Q: What is the target, and where does the binder sit?

A: It is a nicotinate-nucleotide adenylyltransferase from Zooshikellaceae. The binder, a nanobody, meets a patch of helices and a strand edge that mixes hydrophobic and charged side chains. Nothing here is measured: the structures and all effects on binding are computed predictions.

Q: Here are the sequences, each numbered sequentially, with no antibody numbering scheme.

Target: MTQDSIGVFGSAFNPPTCGHLDAIKQAAPHFTTILLLPAAAHAFNKQMLDFHSRLALLKCFVKDLPKLSCKIEICGIEQDMLSNHPQKPVYTYDVLKLLSEQYAPSAKVQFILGPDNAKPEIWQKFYKADEIKQQWGTFVVQEQEAVRSTLAREKLQSFYKAEDEKRTHIHQQLSKILTPGVLHYIQQHQLYQA

Starting nanobody: QVQLQESGGGLVQPGGSLRLSCAASGSTFRFYGMGWYRQTPGNQRELVATIFGLDDTKYADSLKGRFTISRENAENTVYLQMNSLKPEDTAIYYCKYKSIILGGGPTDYWGQGTQVTVSS

The two are predicted to dock like this:
Amino acid sequence: MTQDSIGVFGSAFNPPTCGHLDAIKQAAPHFTTILLLPAAAHAFNKQMLDFHSRLALLKCFVKDLPKLSCKIEICGIEQDMLSNHPQKPVYTYDVLKLLSEQYAPSAKVQFILGPDNAKPEIWQKFYKADEIKQQWGTFVVQEQEAVRSTLAREKLQSFYKAEDEKRTHIHQQLSKILTPGVLHYIQQHQLYQA
Amino acid sequence: QVQLQESGGGLVQPGGSLRLSCAASGSTFRFYGMGWYRQTPGNQRELVATIFGLDDTKYADSLKGRFTISRENAENTVYLQMNSLKPEDTAIYYCKYKSIILGGGPTDYWGQGTQVTVSS
């Protein structure tokens, strides 16, 4: 009998991009379920949208996903942890511990990690990084999410500032970075202005 | 879907004790966050206690020390032990479950409520 496997994919999803899509497609054959974990809304955010807006975008993103070999679910555990203890940081170790308790013994939990975060000097900054690898393990994908979400936000600001003649070109560039439902939602609500 | 079944309410004298139970079931149940709320006529439901994960508990400030929320390990049941009951504790007590899985359906589930009456 094969035990179910749960991949935990944490990100700000600010916004979700085709880079996240690529990471999910890489991971999908290795898990029965991938949990998408939008980061909690911390007070020190620079341009991070509130949790409700990022959740709405992530729901659009999930609807845009192609047919995959695994189930994709959105998990709000980080925001719940922050709401329950507003003065305590939300650590990946604590998230994985709670999720593992939720799904064990019927399923194993593994952390999905981008290649930049897999670099030893970055990974060692994770709270209890060695324990995370030992208890749950990591699945490393080829994705640089922070760069790709940053690119999307920069292109959106250019789109809002552009003359009408240039907007079609910038929109074409955005459609290569963002999935259709995400881009539509952003435009409908004029998100990421400024 | 998640279903919640409360039990353990009733009539008790001041100073007495009651233990409420809330059993959770359903194919989409994930045991993550559960709690107790109470409501008197004409008022909004107020927090009594929550339990997050296995043992992360939180109480309304005025009730701490008299009420204890707990769950059995690996059980889908939470309990509320209510001691030193006062007439002011008379209310309908509701169990609440909040799903950690977002999208598609409701995230908050409520039980039917169980009446607690504290009267001499």
């Amino acid at each position: 009998m094969t035990q179910d496997s749960i991949g935990v994919f944490g990100s700000a999803f600010n916004p979700p991009t085709c880079g996240h899509l690529d990471a999910i497609k890489q991971a999908a054959p290795h898990f029965t379920t991938i949990l998408l974990l939008p980061a909690a809304a911390h007070a020190f955010n620079k341009q991070m949208l509130d949790f409700h807006s990022r959740l709405a975008l992530l729901k659009c993103f999930v609807k845009d996903l192609p047919k995959l070999s695994c189930k994709i679910e959105i998990c709000g555990i980080e925001q719940d942890m922050l709401s329950n203890h507003p003065q305590k940081p939300v650590y990946t170790y604590d998230v994985l511990k709670l999720l593992s308790e939720q799904y064990a013994p019927s399923a194993k939990v593994q952390f999905i990690l981008g290649p930049d975060n897999a670099k030893p000097e970055i990974w060692q900054k994770f709270y209890k990084a060695d324990e995370i690898k030992q208890q749950w393990g990591t699945f490393v994908v080829q994705e640089q999410e922070a760069v790709r979400s940053t690119l999307a936000r920069e292109k959106l600001q250019s789109f809002y500032k552009a003359e009408d003649e240039k907007r079609t070109h910038i929109h074409q560039q955005l459609s290569k970075i963002l999935t259709p439902g995400v881009l539509h939602y952003i435009q409908q609500h004029q998100l990421y202005q400024a | 879907q998640v279903q919640l079944q409360e039990s353990g309410g009733g009539l008790v004298q001041p100073g007495g004790s009651l233990r409420l139970s809330c059993a959770a079931s359903g194919s989409t149940f994930r045991f993550y966050g559960m709690g107790w709320y109470r409501q008197t006529p004409g008022n909004q439901r107020e927090l009594v206690a929550t339990i997050f994960g296995l043992d992360d508990t939180k109480y309304a400030d005025s009730l701490k020390g008299r009420f204890t929320i707990s769950r059995e390990n690996a059980e889908n049941t939470v309990y509320l032990q209510m001691n030193s009951l006062k007439p002011e504790d008379t209310a309908i007590y509701y169990c609440k479950y909040k799903s950690i899985i977002l999208g598609g359906g409701p995230t908050d589930y409520w039980g039917q409520g169980t009446q607690v009456t504290v009267s001499s």

The first trial is G33R in CDR1, where glycine has no stable contact. What should I expect?

A: Expect roughly unchanged binding. R33 forms a salt bridge with target D80, but that brings no clear benefit, and the substitution is set aside.

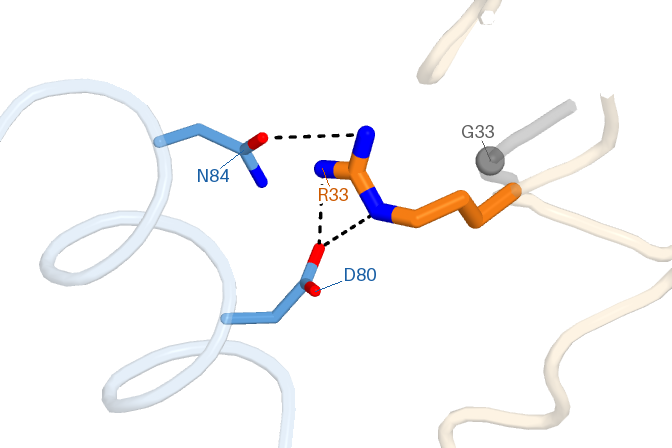
G33R near target D80 and N84, with the old residue gray, the new one orange and target residues blue. Each close-up shows one of several predicted models, with close polar atoms joined by dashes; the text follows the consensus of the predictions, so the two can differ.

Q: In CDR3, K98 forms a salt bridge with target D80, while L102 rests against target F51, L55, I74 and G76. Does K98H with L102A keep, gain or lose binding?

A: It is predicted to lose a great deal, and no reliable pose emerges. Histidine is mostly uncharged and alanine fills little space, so either substitution could remove an anchor. Both are dropped.

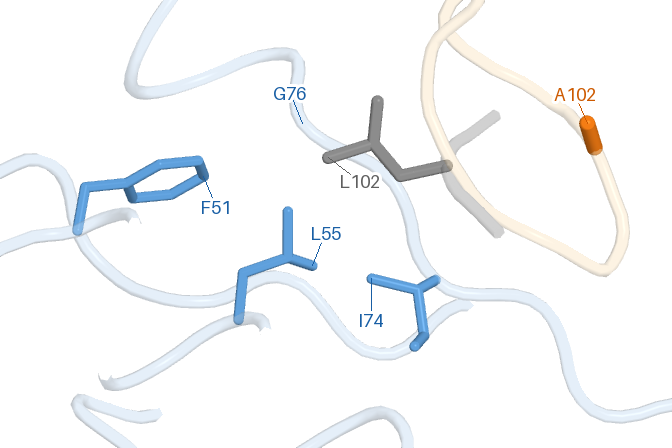
L102A laid onto the earlier pose, with target F51, L55, I74 and G76.

Q: CDR3's I101 touches target E73. How would you classify I101F?

A: As affinity-enhancing in the prediction, so it is kept. F101 still touches target E73. Binder K58 now meets target N84, and the L102 backbone hydrogen-bonds to target K59, so the benefit may be indirect.

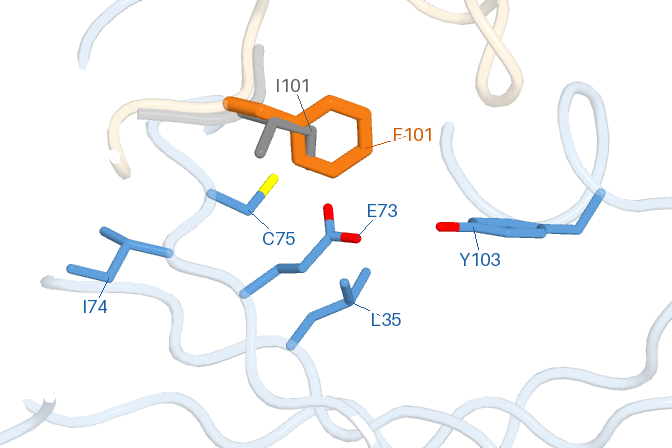
I101F among target L35, E73, C75 and Y103.

Q: Next, G33R returns with F52L and I100L. G33 has no stable contact; CDR2's F52 touches target D80, M81, N84 and L98; CDR3's I100 touches target C75 and pairs backbones with G76. Would you anticipate weaker binding than the best design so far?

A: No, better binding is predicted, and all three carry forward. R33 bridges to target D80 and touches N84. L52 lies against target I77 and L98. L100 keeps the backbone bond and meets target I77 and D80. The leucines may fit better around the arginine, but their separate contributions are unknown.

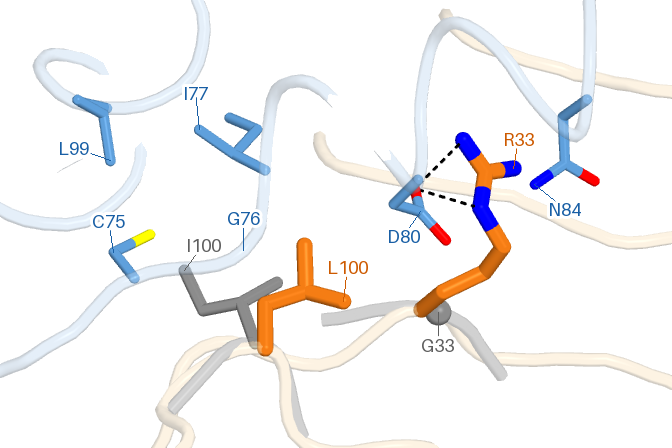
I100L and G33R with target G76, I77, D80 and N84.

Q: F101 now rests on target C75, and G104, also in CDR3, has no lasting contact. Is F101I with G104S likely to hurt?

A: No, the pair is predicted to help, and both are kept. I101 touches target E73 and C75, while S104 finds no partner. In CDR1, R30 gains a salt bridge to target D4, and R30 and F31 replace F29 against target Y103. The contacts do not settle why undoing an earlier gain works here, though the surroundings have changed.

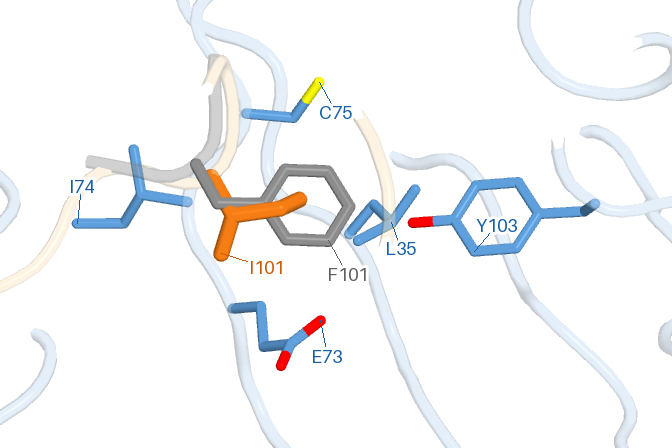
F101I among target L35, E73, C75 and Y103.

Q: What would you expect from D108N, at a CDR3 position with no stable contact?

A: Expect about the same binding. Asparagine makes no contact either, so the charge probably matters little. D108 stays.

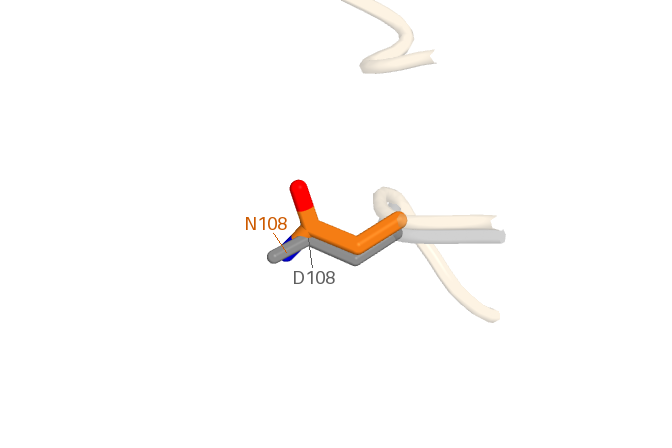
D108N, with no target residue close enough to show.

Q: L102 lies against target F51, L55, I74 and G76, pairing backbones with I74. Does L102Y keep, gain or lose binding?

A: It is predicted to keep it. Tyrosine preserves all those contacts, suggesting that the patch accepts a ring without rewarding it. Leucine stays.

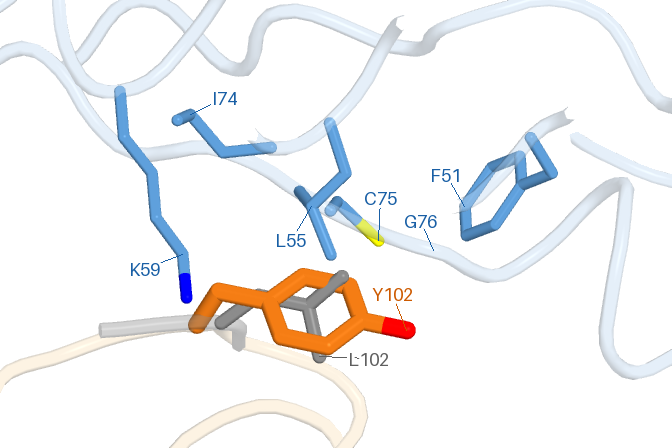
L102Y with target F51, L55, I74 and G76.

Q: CDR3's T107 has no regular partner on the target. How would you classify T107S?

A: Neutral, by prediction, and it is not adopted. Serine also lacks a partner, and a new contact between framework R71 and target Q102 makes no evident difference.

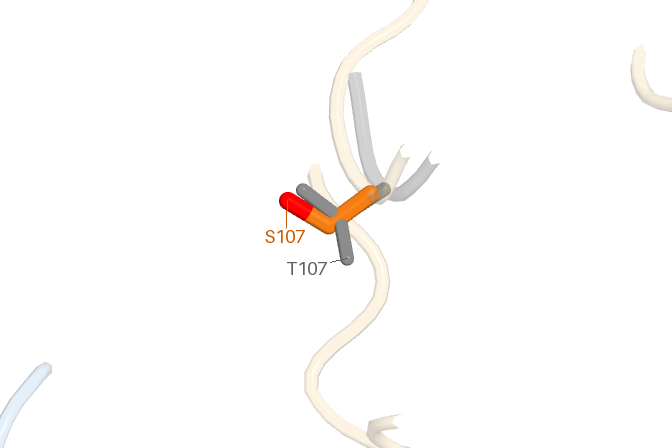
T107S, with no target residue within drawing range.

Q: Its neighbour P106 also lacks a stable contact. Would you anticipate weaker binding from P106N?

A: No, comparable binding is predicted. Asparagine adds no contact, and the loop seems not to depend on proline's rigidity. P106 remains.

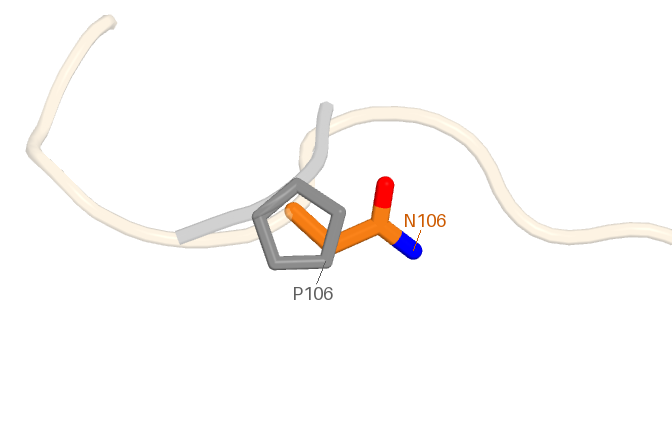
P106N, with no target residue near enough to appear.

Q: I101 touches target E73 and C75. Is I101V likely to hurt?

A: No, the modelled interaction stays about as strong. The shorter valine only grazes target I74, while binder L52 gains contact with target L98. Close packing at 101 appears dispensable, but isoleucine stays.

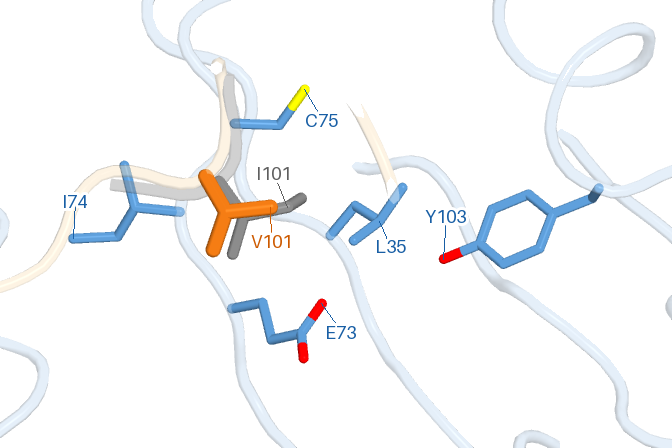
I101V beside target E73, I74 and C75.

Q: CDR2's D55 forms a salt bridge with target K97 and lies near the negatively charged target E101. What should I expect from D55S?

A: Expect stronger binding; this becomes the best design so far. S55 hydrogen-bonds to both residues, so trading the salt bridge for relief from charge repulsion plausibly pays. Binder G53 and R71 also gain contacts with target Q102, and framework N73 bonds to the backbone of target E101.

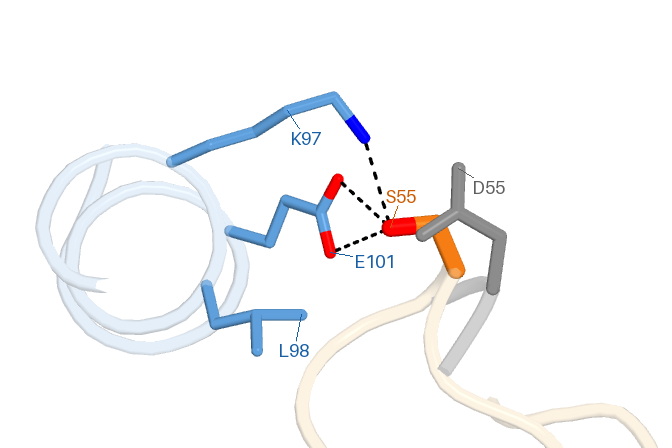
D55S with target K97, L98 and E101.

Q: R30 leans on target Y103, and the backbone of CDR2's G53 bonds to target Q102. Does R30V with G53Q keep, gain or lose binding?

A: A large loss is predicted, so neither is kept. V30 still touches target Y103, Q53 touches target E101, and both bond to target Q102. However, F31 loses its packing with target Y103, L54 its packing with target E101, and S55 its bond to target K97. A side chain at 53 may displace CDR2, though R30V could also be responsible.

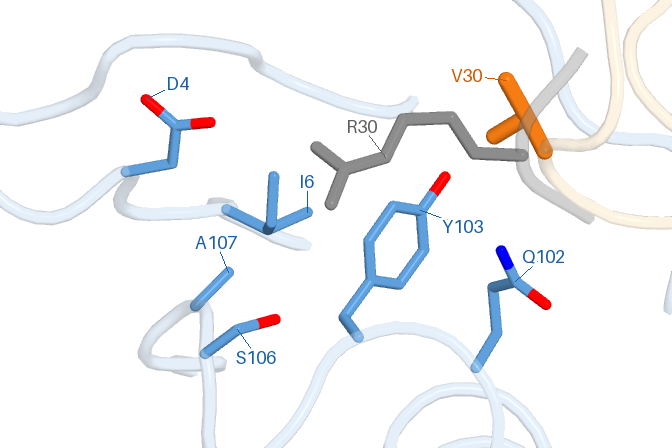
R30V near target D4, I6, Q102 and Y103.

Q: CDR2's L54 touches target E101 and bonds to it through its own backbone. How would you classify L54F?

A: Predicted neutral. Phenylalanine retains both interactions, although G53 loses its bond to target Q102. The ring apparently adds little, and leucine stays.

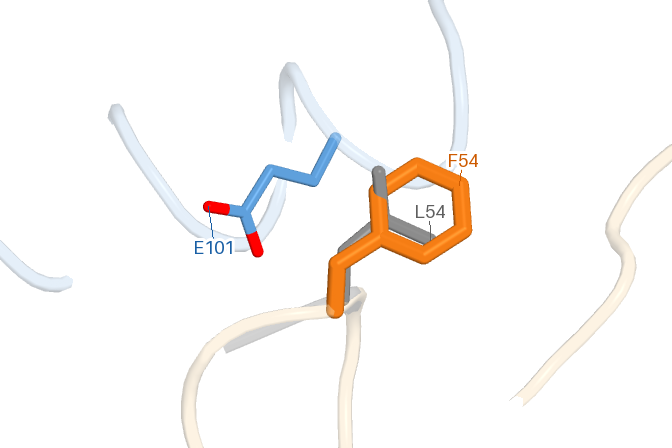
L54F beside target E101.

Q: F31 nestles among target C75, I77, L98, L99, Q102 and Y103. Would you anticipate weaker binding from F31Y?

A: No, similar binding is predicted. Y31 touches target L35, L99 and Q102, while R30 picks up target I6, T33 and a salt bridge to E73. Gains may offset losses; F31 remains.

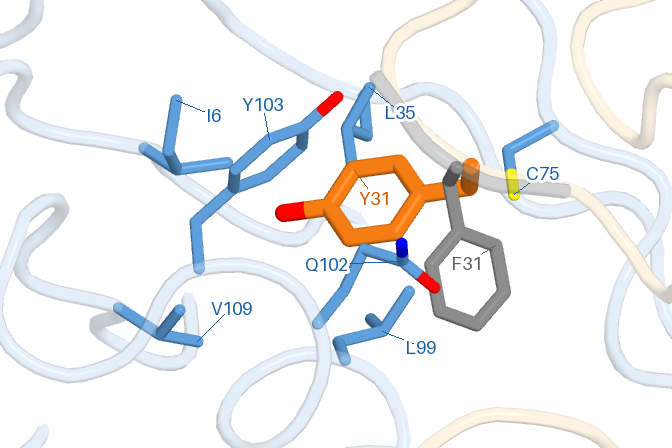
F31Y among target L35, C75, L99, Q102 and Y103.

Q: Back at L54, against target E101, is L54R likely to hurt?

A: No, predicted binding holds steady. Arginine keeps the packing and backbone bond but forms no salt bridge. As with phenylalanine, side-chain identity seems secondary here, and L54 stays.

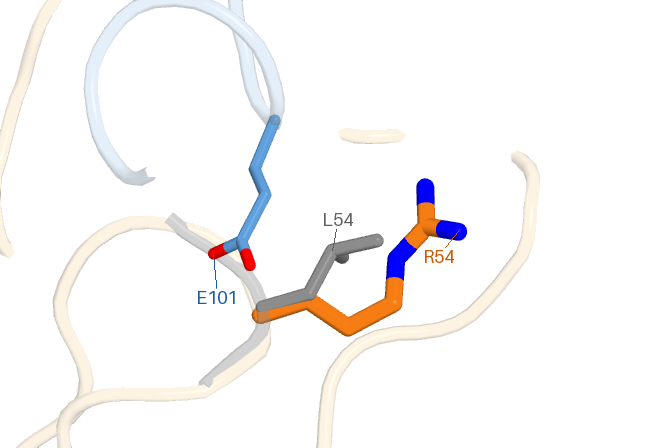
L54R beside target E101.

Q: The backbone of CDR1's Y32 bonds to target Q102. L100 touches target I77 and D80 and pairs backbones with G76. What would you expect from Y32F with L100F?

A: Expect much weaker binding; both are dropped. Those contacts persist, and F100 also presses on target G76, but I101 leaves target C75, R71 loses its packing with target Q102, and N73 its bond to target E101. The larger ring may shift the binder, or the missing hydroxyl may matter.

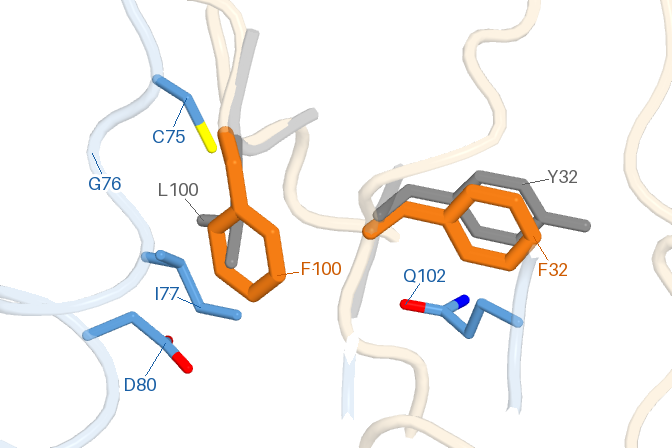
L100F and Y32F with target G76, I77, D80 and Q102.

Q: Which design is best overall?

A: The one carrying G33R, F52L, D55S, I100L and G104S. It has a confident modelled interface and is predicted to bind far better than the start.

Its sequence: QVQLQESGGGLVQPGGSLRLSCAASGSTFRFYRMGWYRQTPGNQRELVATILGLSDTKYADSLKGRFTISRENAENTVYLQMNSLKPEDTAIYYCKYKSLILGSGPTDYWGQGTQVTVSS

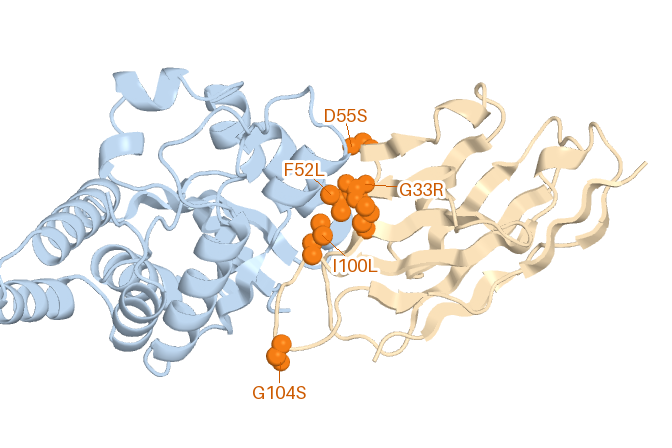
The final complex, with the target pale blue, the binder pale orange and side chains that differ from the start as orange spheres.

Q: What does this target want from a binder?

A: The predictions favor CDR3 backbone pairing with target I74 and G76, supported by leucine at binder position 100 and a large hydrophobic residue, leucine or tyrosine, at 102. An aromatic ring at 31 and leucine at 52 cover the hydrophobic surface around target I77 and L99. Positive side chains at binder 33 and 98 meet target D80, and a small, neutral hydrogen-bonder at 55 suits target K97 and E101. Binder positions 54, 101 and 106 to 108 tolerate the substitutions tried.

They argue against aspartate at 55 and against three pairs whose members are untested alone: K98H with L102A, R30V with G53Q, and Y32F with L100F.